Researcher: The binder covers a mostly helical surface of a thioredoxin-like fold domain-containing protein from Candidatus Desantisbacteria, where hydrophobic and charged side chains mix. It is a nanobody, and both chains are numbered sequentially.

Target: MVVKIFGKDSCDVCKSMQEKFKIFLEHWNIAGRVEVKYHSIDTVDGLAEAALQDATNVPAIIIEKGGQELIRWQGRAVESKEFKPHFESLIKEGSLNLNK

Starting nanobody: EVQLVESGGGLVQPGGSLRLSCAASGFLFRYWAMSWVRQAPGKGLEWVATINLDGSSTDYVDSVKGRFTISRDNAKKSLYLQMNSLRAEDTAVYYCARDVEPGDFFGYRGQGTLVTVSS

Backbone model:
Amino acid sequence: MVVKIFGKDSCDVCKSMQEKFKIFLEHWNIAGRVEVKYHSIDTVDGLAEAALQDATNVPAIIIEKGGQELIRWQGRAVESKEFKPHFESLIKEGSLNLNK
Amino acid sequence: EVQLVESGGGLVQPGGSLRLSCAASGFLFRYWAMSWVRQAPGKGLEWVATINLDGSSTDYVDSVKGRFTISRDNAKKSLYLQMNSLRAEDTAVYYCARDVEPGDFFGYRGQGTLVTVSS
């Protein structure tokens, strides 16, 4: 699974979202199974990617599985209760492994 | 660096009231859900209450519903817990915590403030 985060250097909420995903994915013991990609719209490549994904309203957060978009949020902070459901099968899988 | 500093604990009689405060610094307080958790002597951590980013949604453990009220002031970077009709079983160290959920206690927390409810 991939989490794409689009942001800019002057965007404090964008930084908060990067920290939040890092913290929760580590806490759920799935950080090794979820790739988090950050794209800065202050860079040529990041802005081009944001335009391609229609994700220029930062913070933009897109969760993908197998190259297919599952959900996105744009222009606001996202709480853990909003994004946790998209990782629950991975979280359960990690919990079963720890019990072994 | 992230800091959470709890205050307002003390000794109170059953049926009494206390207001706890938590001062937050070192992070963007307004973009994080906040919680109170407590630890009774010799027990594990128990989630008490959570408030969302703008205060529009709150949730409580059943044992405190109707007696406790969680609130926040994003401008002051502060979290509050109004505790009314206190009972002996409410005796605990109370911690404020960043972005925790019922049954999922991680997150950064302060040193706590002791509440003792005794005759």

Modeller: Every structure and binding outcome here is a computed prediction, not a measurement.

Researcher: What do the nanobody substitutions p.Tyr31Leu in CDR1 and p.Asp99Glu in CDR3 do together?

Modeller: The design ranks far better and becomes the baseline. Leu31 keeps target Val13 and a backbone hydrogen bond to Lys20, but leaves Ser16. Glu99 retains the Lys20 salt bridge and Phe24 and Ser80 contacts, adding packing against Lys20 and Glu79 and a hydrogen bond to Ser80's backbone. Contacts with target Glu19 disappear. Glutamate's reach may help, but neither substitution is isolated.

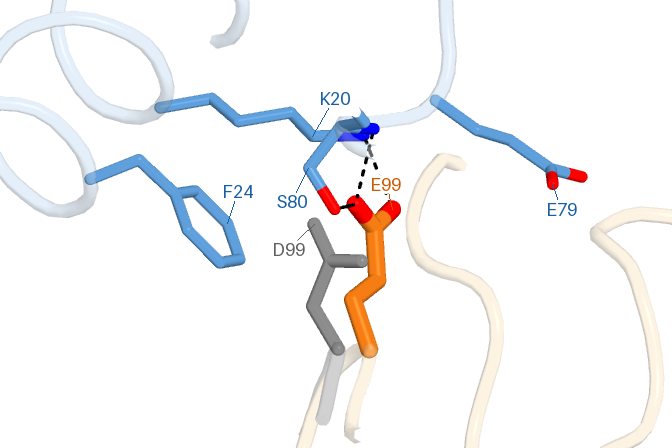
p.Asp99Glu, old side chain gray and new orange, with target Lys20, Phe24, Glu79 and Ser80 in blue. In every panel, a dashed line is a polar contact in that particular model; the text follows the consensus of the predictions, so the two can differ.

Researcher: And p.Asn52Ser in CDR2?

Modeller: It comes out ahead in the prediction and is carried forward. Both residues only graze target Glu79, so contacts don't explain the gain.

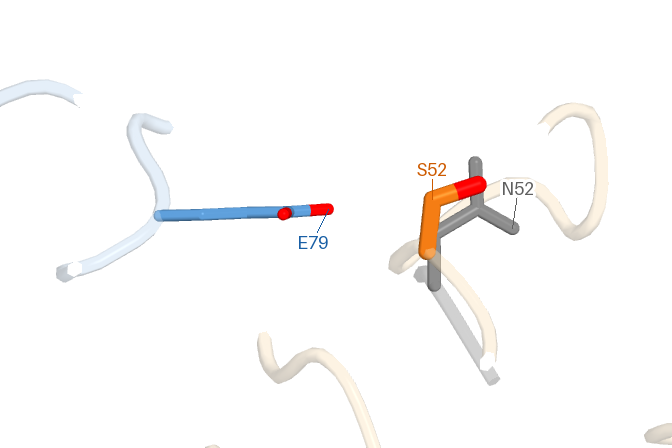
p.Asn52Ser beside target Glu79.

Researcher: What about p.Asp104Leu in CDR3?

Modeller: Predicted binding is much weaker. Aspartate hydrogen-bonds to target His27 and Trp28 and forms a salt bridge with Lys84. Leucine can do neither, and settles against Ile23, Phe24 and His27, apparently displacing the binder's Phe106.

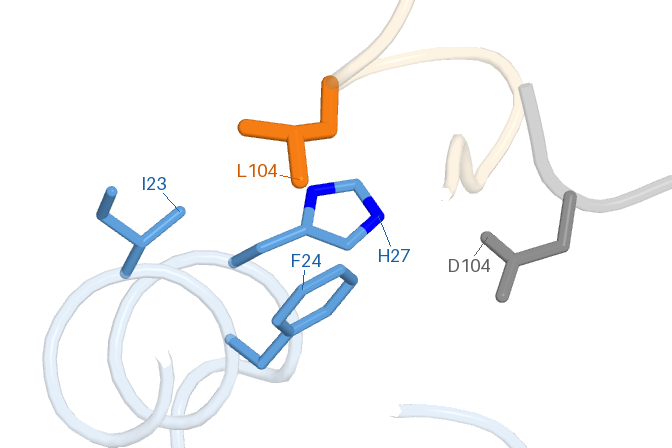
p.Asp104Leu with target Ile23, Phe24 and His27, the old binder overlaid on the new pose.

Researcher: How does p.Leu28Asn in CDR1 fare?

Modeller: It ranks about level, and Leu28 stays. Packing against target Asp12 gives way to glancing contact with Asp12 and Ser16, suggesting that it contributes little in this baseline.

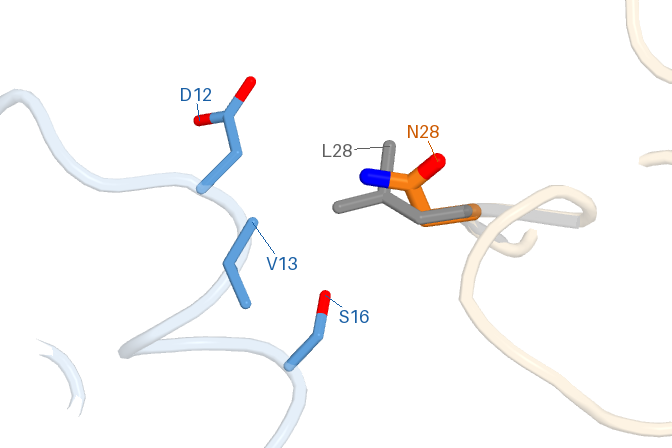
p.Leu28Asn near target Asp12, Val13 and Ser16.

Researcher: And p.Leu31Met with p.Ser52Phe?

Modeller: The pair ranks far worse. Met31 adds target Ser16, Met17 and Ala77, and Phe52 lies against Glu79 and Lys81. However, binder Trp32 loses target Phe24, and binder Ala33 loses Glu79. Bulk at 52 may disturb that packing, though either substitution could be responsible.

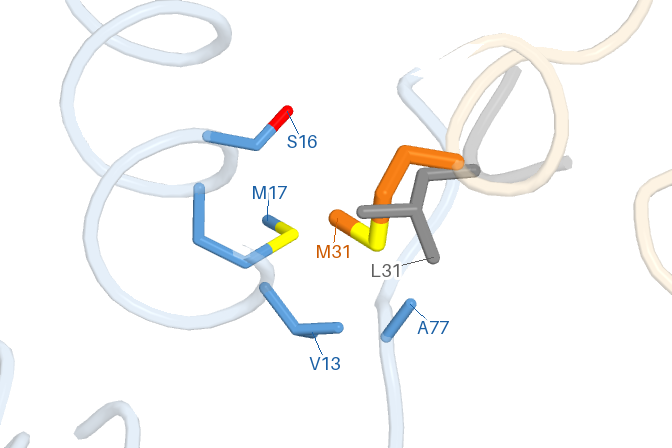
p.Leu31Met with target Val13, Ser16, Met17 and Ala77.

Researcher: What happens with p.Glu99Lys?

Modeller: It falls far behind in the prediction. No reliable pose emerges, so its contacts are unknown. Replacing the acid that pairs with target Lys20 by another positive charge plausibly turns attraction into repulsion.

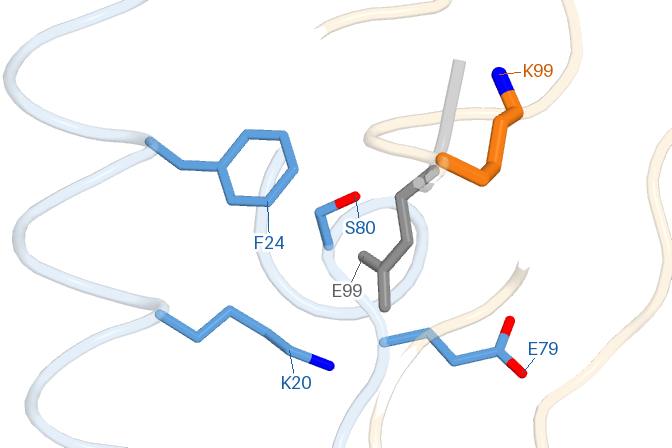
p.Glu99Lys overlaid on the earlier pose, with target Lys20, Phe24, Glu79 and Ser80.

Researcher: Take p.Glu101Asp and p.Gly103Tyr, both in CDR3.

Modeller: Together they are predicted to destabilize the complex greatly. Glu101 only skims target Lys81 and Lys84, whereas Asp101 forms a salt bridge with Lys84. Binder Asp104 loses both Lys84 and Trp28, so the acids may compete. Tyr103, like the glycine, makes no lasting contact but could reshape the loop; the two effects can't be separated.

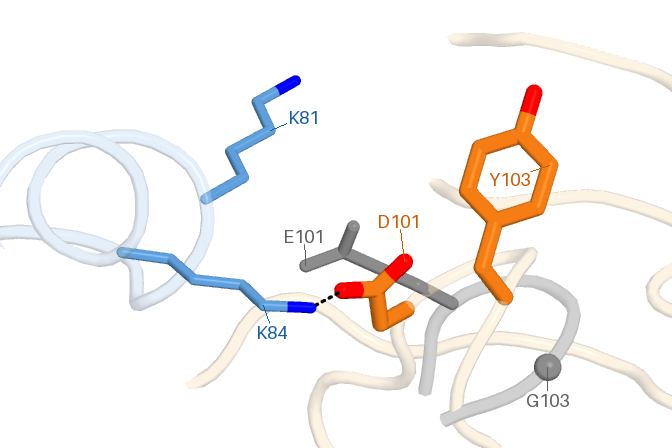
p.Glu101Asp and p.Gly103Tyr with target Lys81 and Lys84.

Researcher: What about p.Trp32Asn in CDR1?

Modeller: That design ranks far worse. Tryptophan's broad ring rests against target Lys20, Ile23 and Phe24. Small, polar asparagine scarcely reaches Lys20, probably leaving this hydrophobic patch poorly covered.

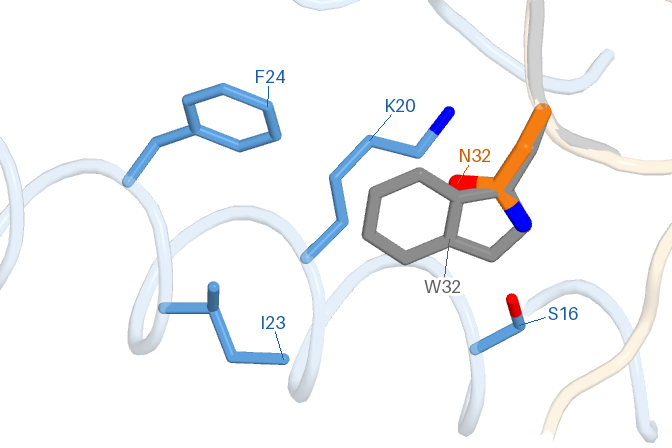
p.Trp32Asn with target Ser16, Lys20, Ile23 and Phe24.

Researcher: And p.Phe106Leu in CDR3?

Modeller: Predicted binding is essentially unchanged, and the baseline keeps Phe106. Leucine covers the same target residues, Ile23, Phe24 and His27, so hydrophobic bulk seems sufficient without an aromatic ring.

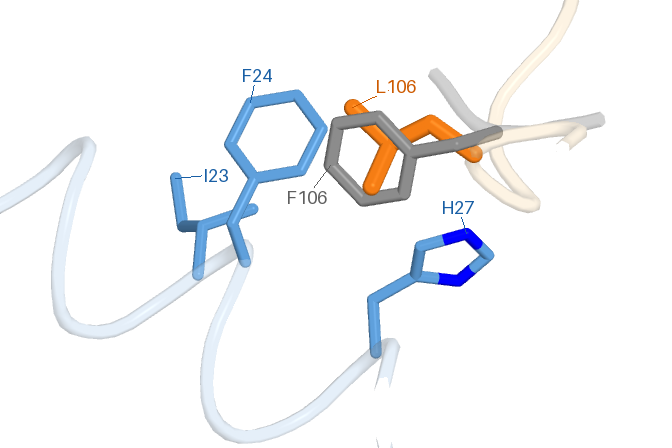
p.Phe106Leu with target Ile23, Phe24 and His27.

Researcher: How about p.Ser52Leu plus p.Glu101Ile?

Modeller: They come out far behind in the prediction. Leu52 gains packing with target Glu79 and Lys81, and Ile101 with Phe24. Meanwhile binder Trp32, Ala33 and Phe106 lose target Phe24, Glu79 and Ile23, respectively. The first two losses echo the Phe52 design, hinting at crowding without isolating it.

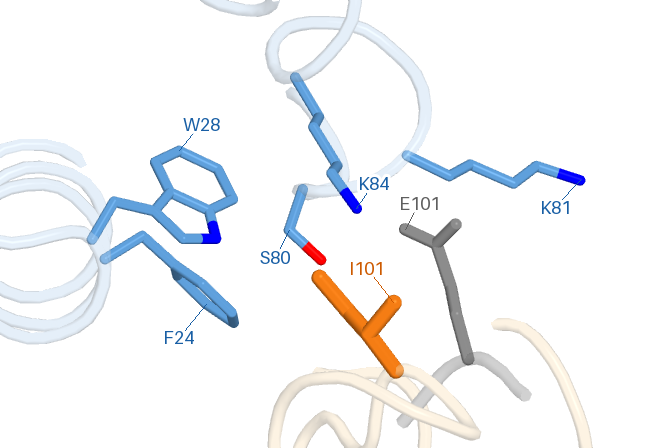
p.Glu101Ile with target Phe24, Trp28, Ser80, Lys81 and Lys84.

Researcher: And p.Glu101Ser alone?

Modeller: It ranks far worse. Serine touches target Trp28 and hydrogen-bonds to Lys84, but binder Ala33 and Leu53 each lose an interaction with target Glu79, and Glu99 stops packing against Lys20. Despite its light contacts, Glu101 may help maintain the overall fit.

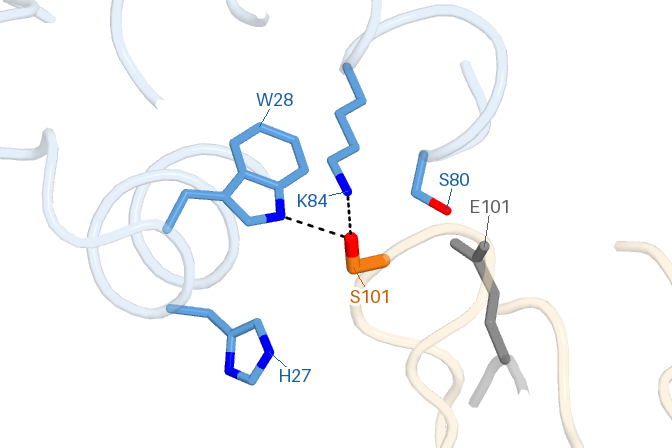
p.Glu101Ser with target His27, Trp28, Ser80 and Lys84, the old binder overlaid on the new pose.

Researcher: What does p.Arg98Tyr in CDR3 do?

Modeller: Predicted binding is weaker. Arginine merely brushes target Ile23 in this baseline, and tyrosine has no persistent contact, so the interface offers little explanation.

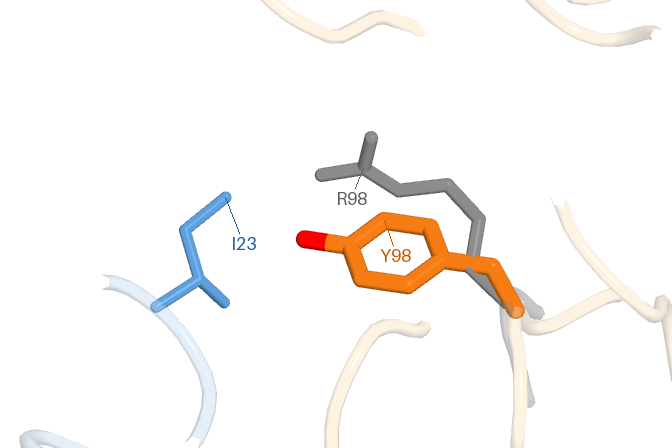
p.Arg98Tyr with target Ile23.

Researcher: And p.Asp104Ser?

Modeller: It is predicted to destabilize the complex substantially. Serine preserves the hydrogen bond to target His27 but loses Trp28 and the Lys84 salt bridge. Together with the leucine result, this suggests the carboxylate matters.

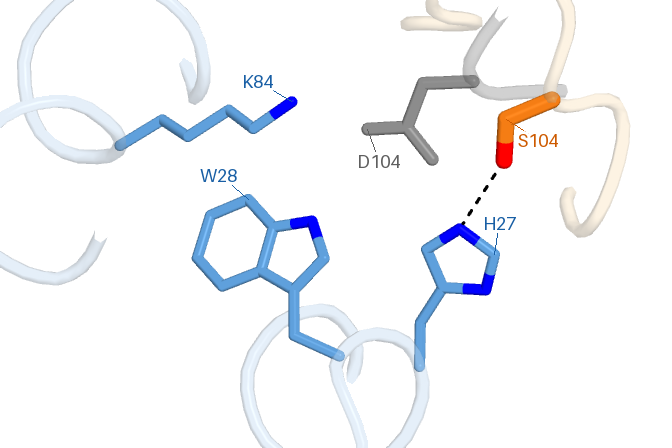
p.Asp104Ser with target His27, Trp28 and Lys84.

Researcher: What about p.Ala33Glu in CDR1?

Modeller: The design ranks far worse. Alanine simply rests against target Glu79. Glutamate bonds to Lys20 and Ser80 but puts negative charge beside Glu79, while binder Glu99 loses its Lys20 and Phe24 contacts. The new salt bridge apparently costs an existing one and adds repulsion.

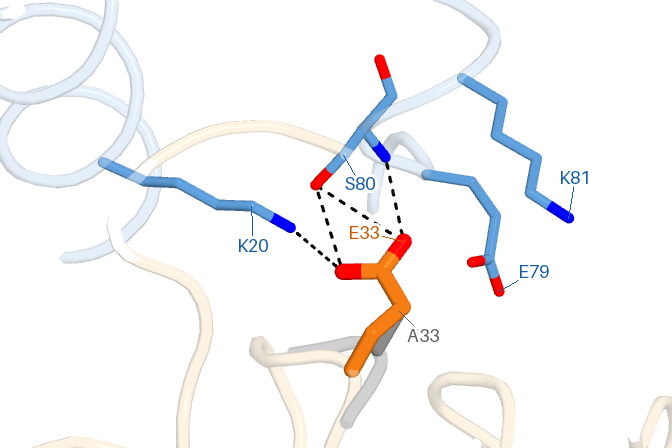
p.Ala33Glu with target Lys20, Glu79, Ser80 and Lys81.

Researcher: How does p.Leu53Arg in CDR2 compare?

Modeller: It ranks about the same, so Leu53 remains. Arginine adds target Ala77 and keeps the packing and backbone hydrogen bond with Glu79. A backbone bond needs no particular side chain, which may explain the tolerance.

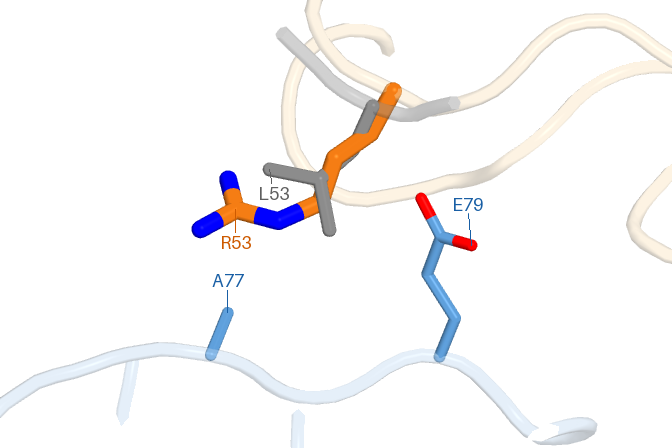
p.Leu53Arg with target Ala77 and Glu79.

Researcher: And p.Leu31Ile?

Modeller: Predicted binding is stronger, making this the baseline. Isoleucine keeps target Val13 and Lys20 and adds Ser16, Met17 and Ala77. Binder Leu28 gains Val13 and Ser16, and binder Arg30 forms a salt bridge with Asp12. Branching near the backbone may seat CDR1 more snugly. Met31 reaches the same residues, but Phe52 confounds that comparison.

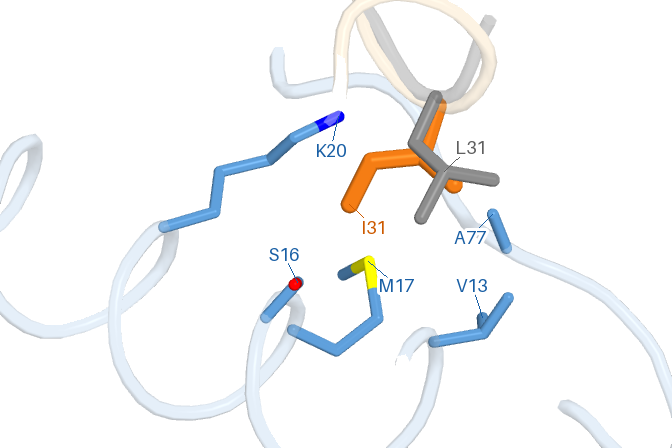
p.Leu31Ile with target Val13, Ser16, Met17, Lys20 and Ala77.

Researcher: What about p.Ile31Leu with p.Gly107Val, the latter in CDR3?

Modeller: The combination ranks far worse. Restoring leucine undoes those CDR1 gains, and neither residue at 107 steadily touches the target. The drop exceeds the gap between leucine and isoleucine alone, so valine probably adds a cost, perhaps by straining the loop.

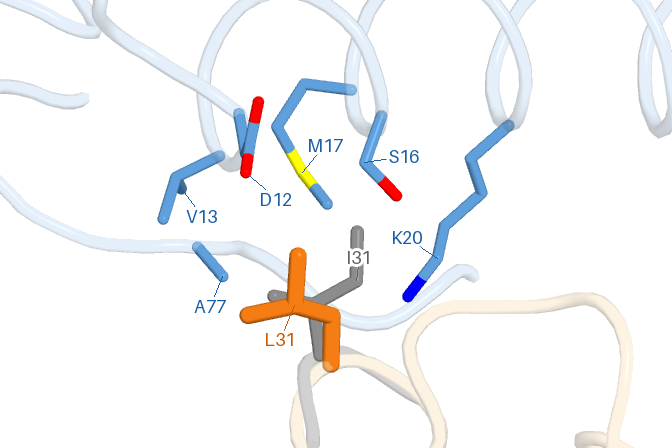
p.Ile31Leu with target Asp12, Val13, Ser16, Met17, Lys20 and Ala77.

Researcher: And p.Leu28Glu?

Modeller: It comes out behind in the prediction. Glutamate keeps target Ser16 but loses Val13 and sits near Asp12, whose salt bridge with binder Arg30 disappears. Repulsion is a likely cause, since neutral asparagine is tolerated, albeit in an earlier baseline.

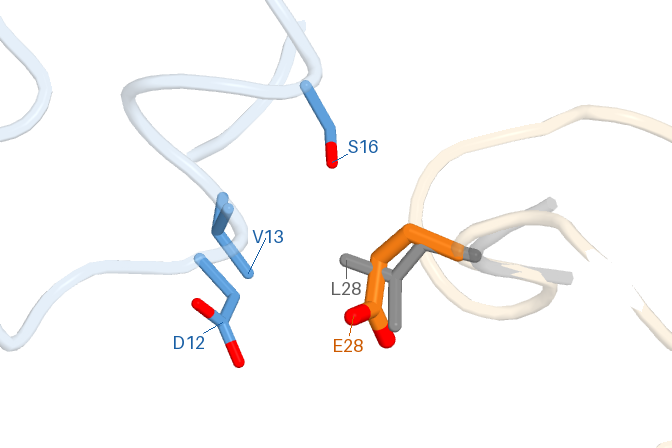
p.Leu28Glu near target Asp12, Val13 and Ser16.

Researcher: Which design ranks best overall?

Modeller: The one carrying p.Tyr31Ile, p.Asn52Ser and p.Asp99Glu, which ranks far better than the start and has a confidently predicted interface.

Its sequence: EVQLVESGGGLVQPGGSLRLSCAASGFLFRIWAMSWVRQAPGKGLEWVATISLDGSSTDYVDSVKGRFTISRDNAKKSLYLQMNSLRAEDTAVYYCAREVEPGDFFGYRGQGTLVTVSS

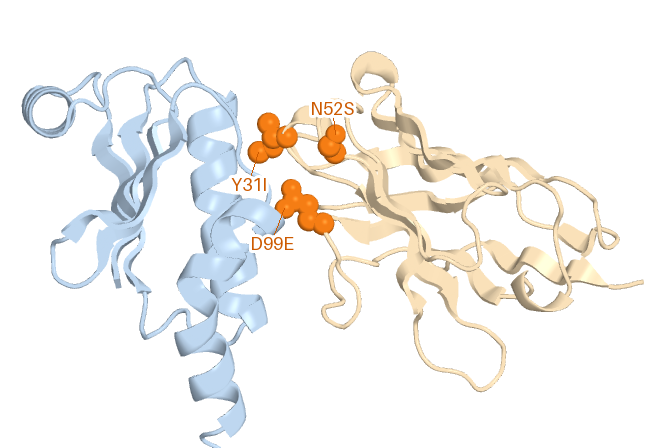
The final complex, target pale blue and binder pale orange, with side chains differing from the start as orange spheres.

Researcher: What does this target want from a binder?

Modeller: The predictions favor hydrophobic packing flanked by well-placed acids. Binder Ile31 fits against target Val13, Met17 and Ala77, while Trp32 and either phenylalanine or leucine at 106 cover target Ile23 and Phe24. Binder Glu99 engages target Lys20 and Ser80, and Asp104 links His27, Trp28 and Lys84. Binder Glu101, which also pairs with Lys84 in the final model, is best retained, as are Arg98 and probably Gly107. Position 53 accepts leucine or arginine.

They also favor alanine at 33 and serine at 52, although the evidence against large residues at 52 comes from paired substitutions. They disfavor positive charge facing target Lys20, added acids beside target Asp12 or Glu79, and new contacts that displace the binder's existing ones.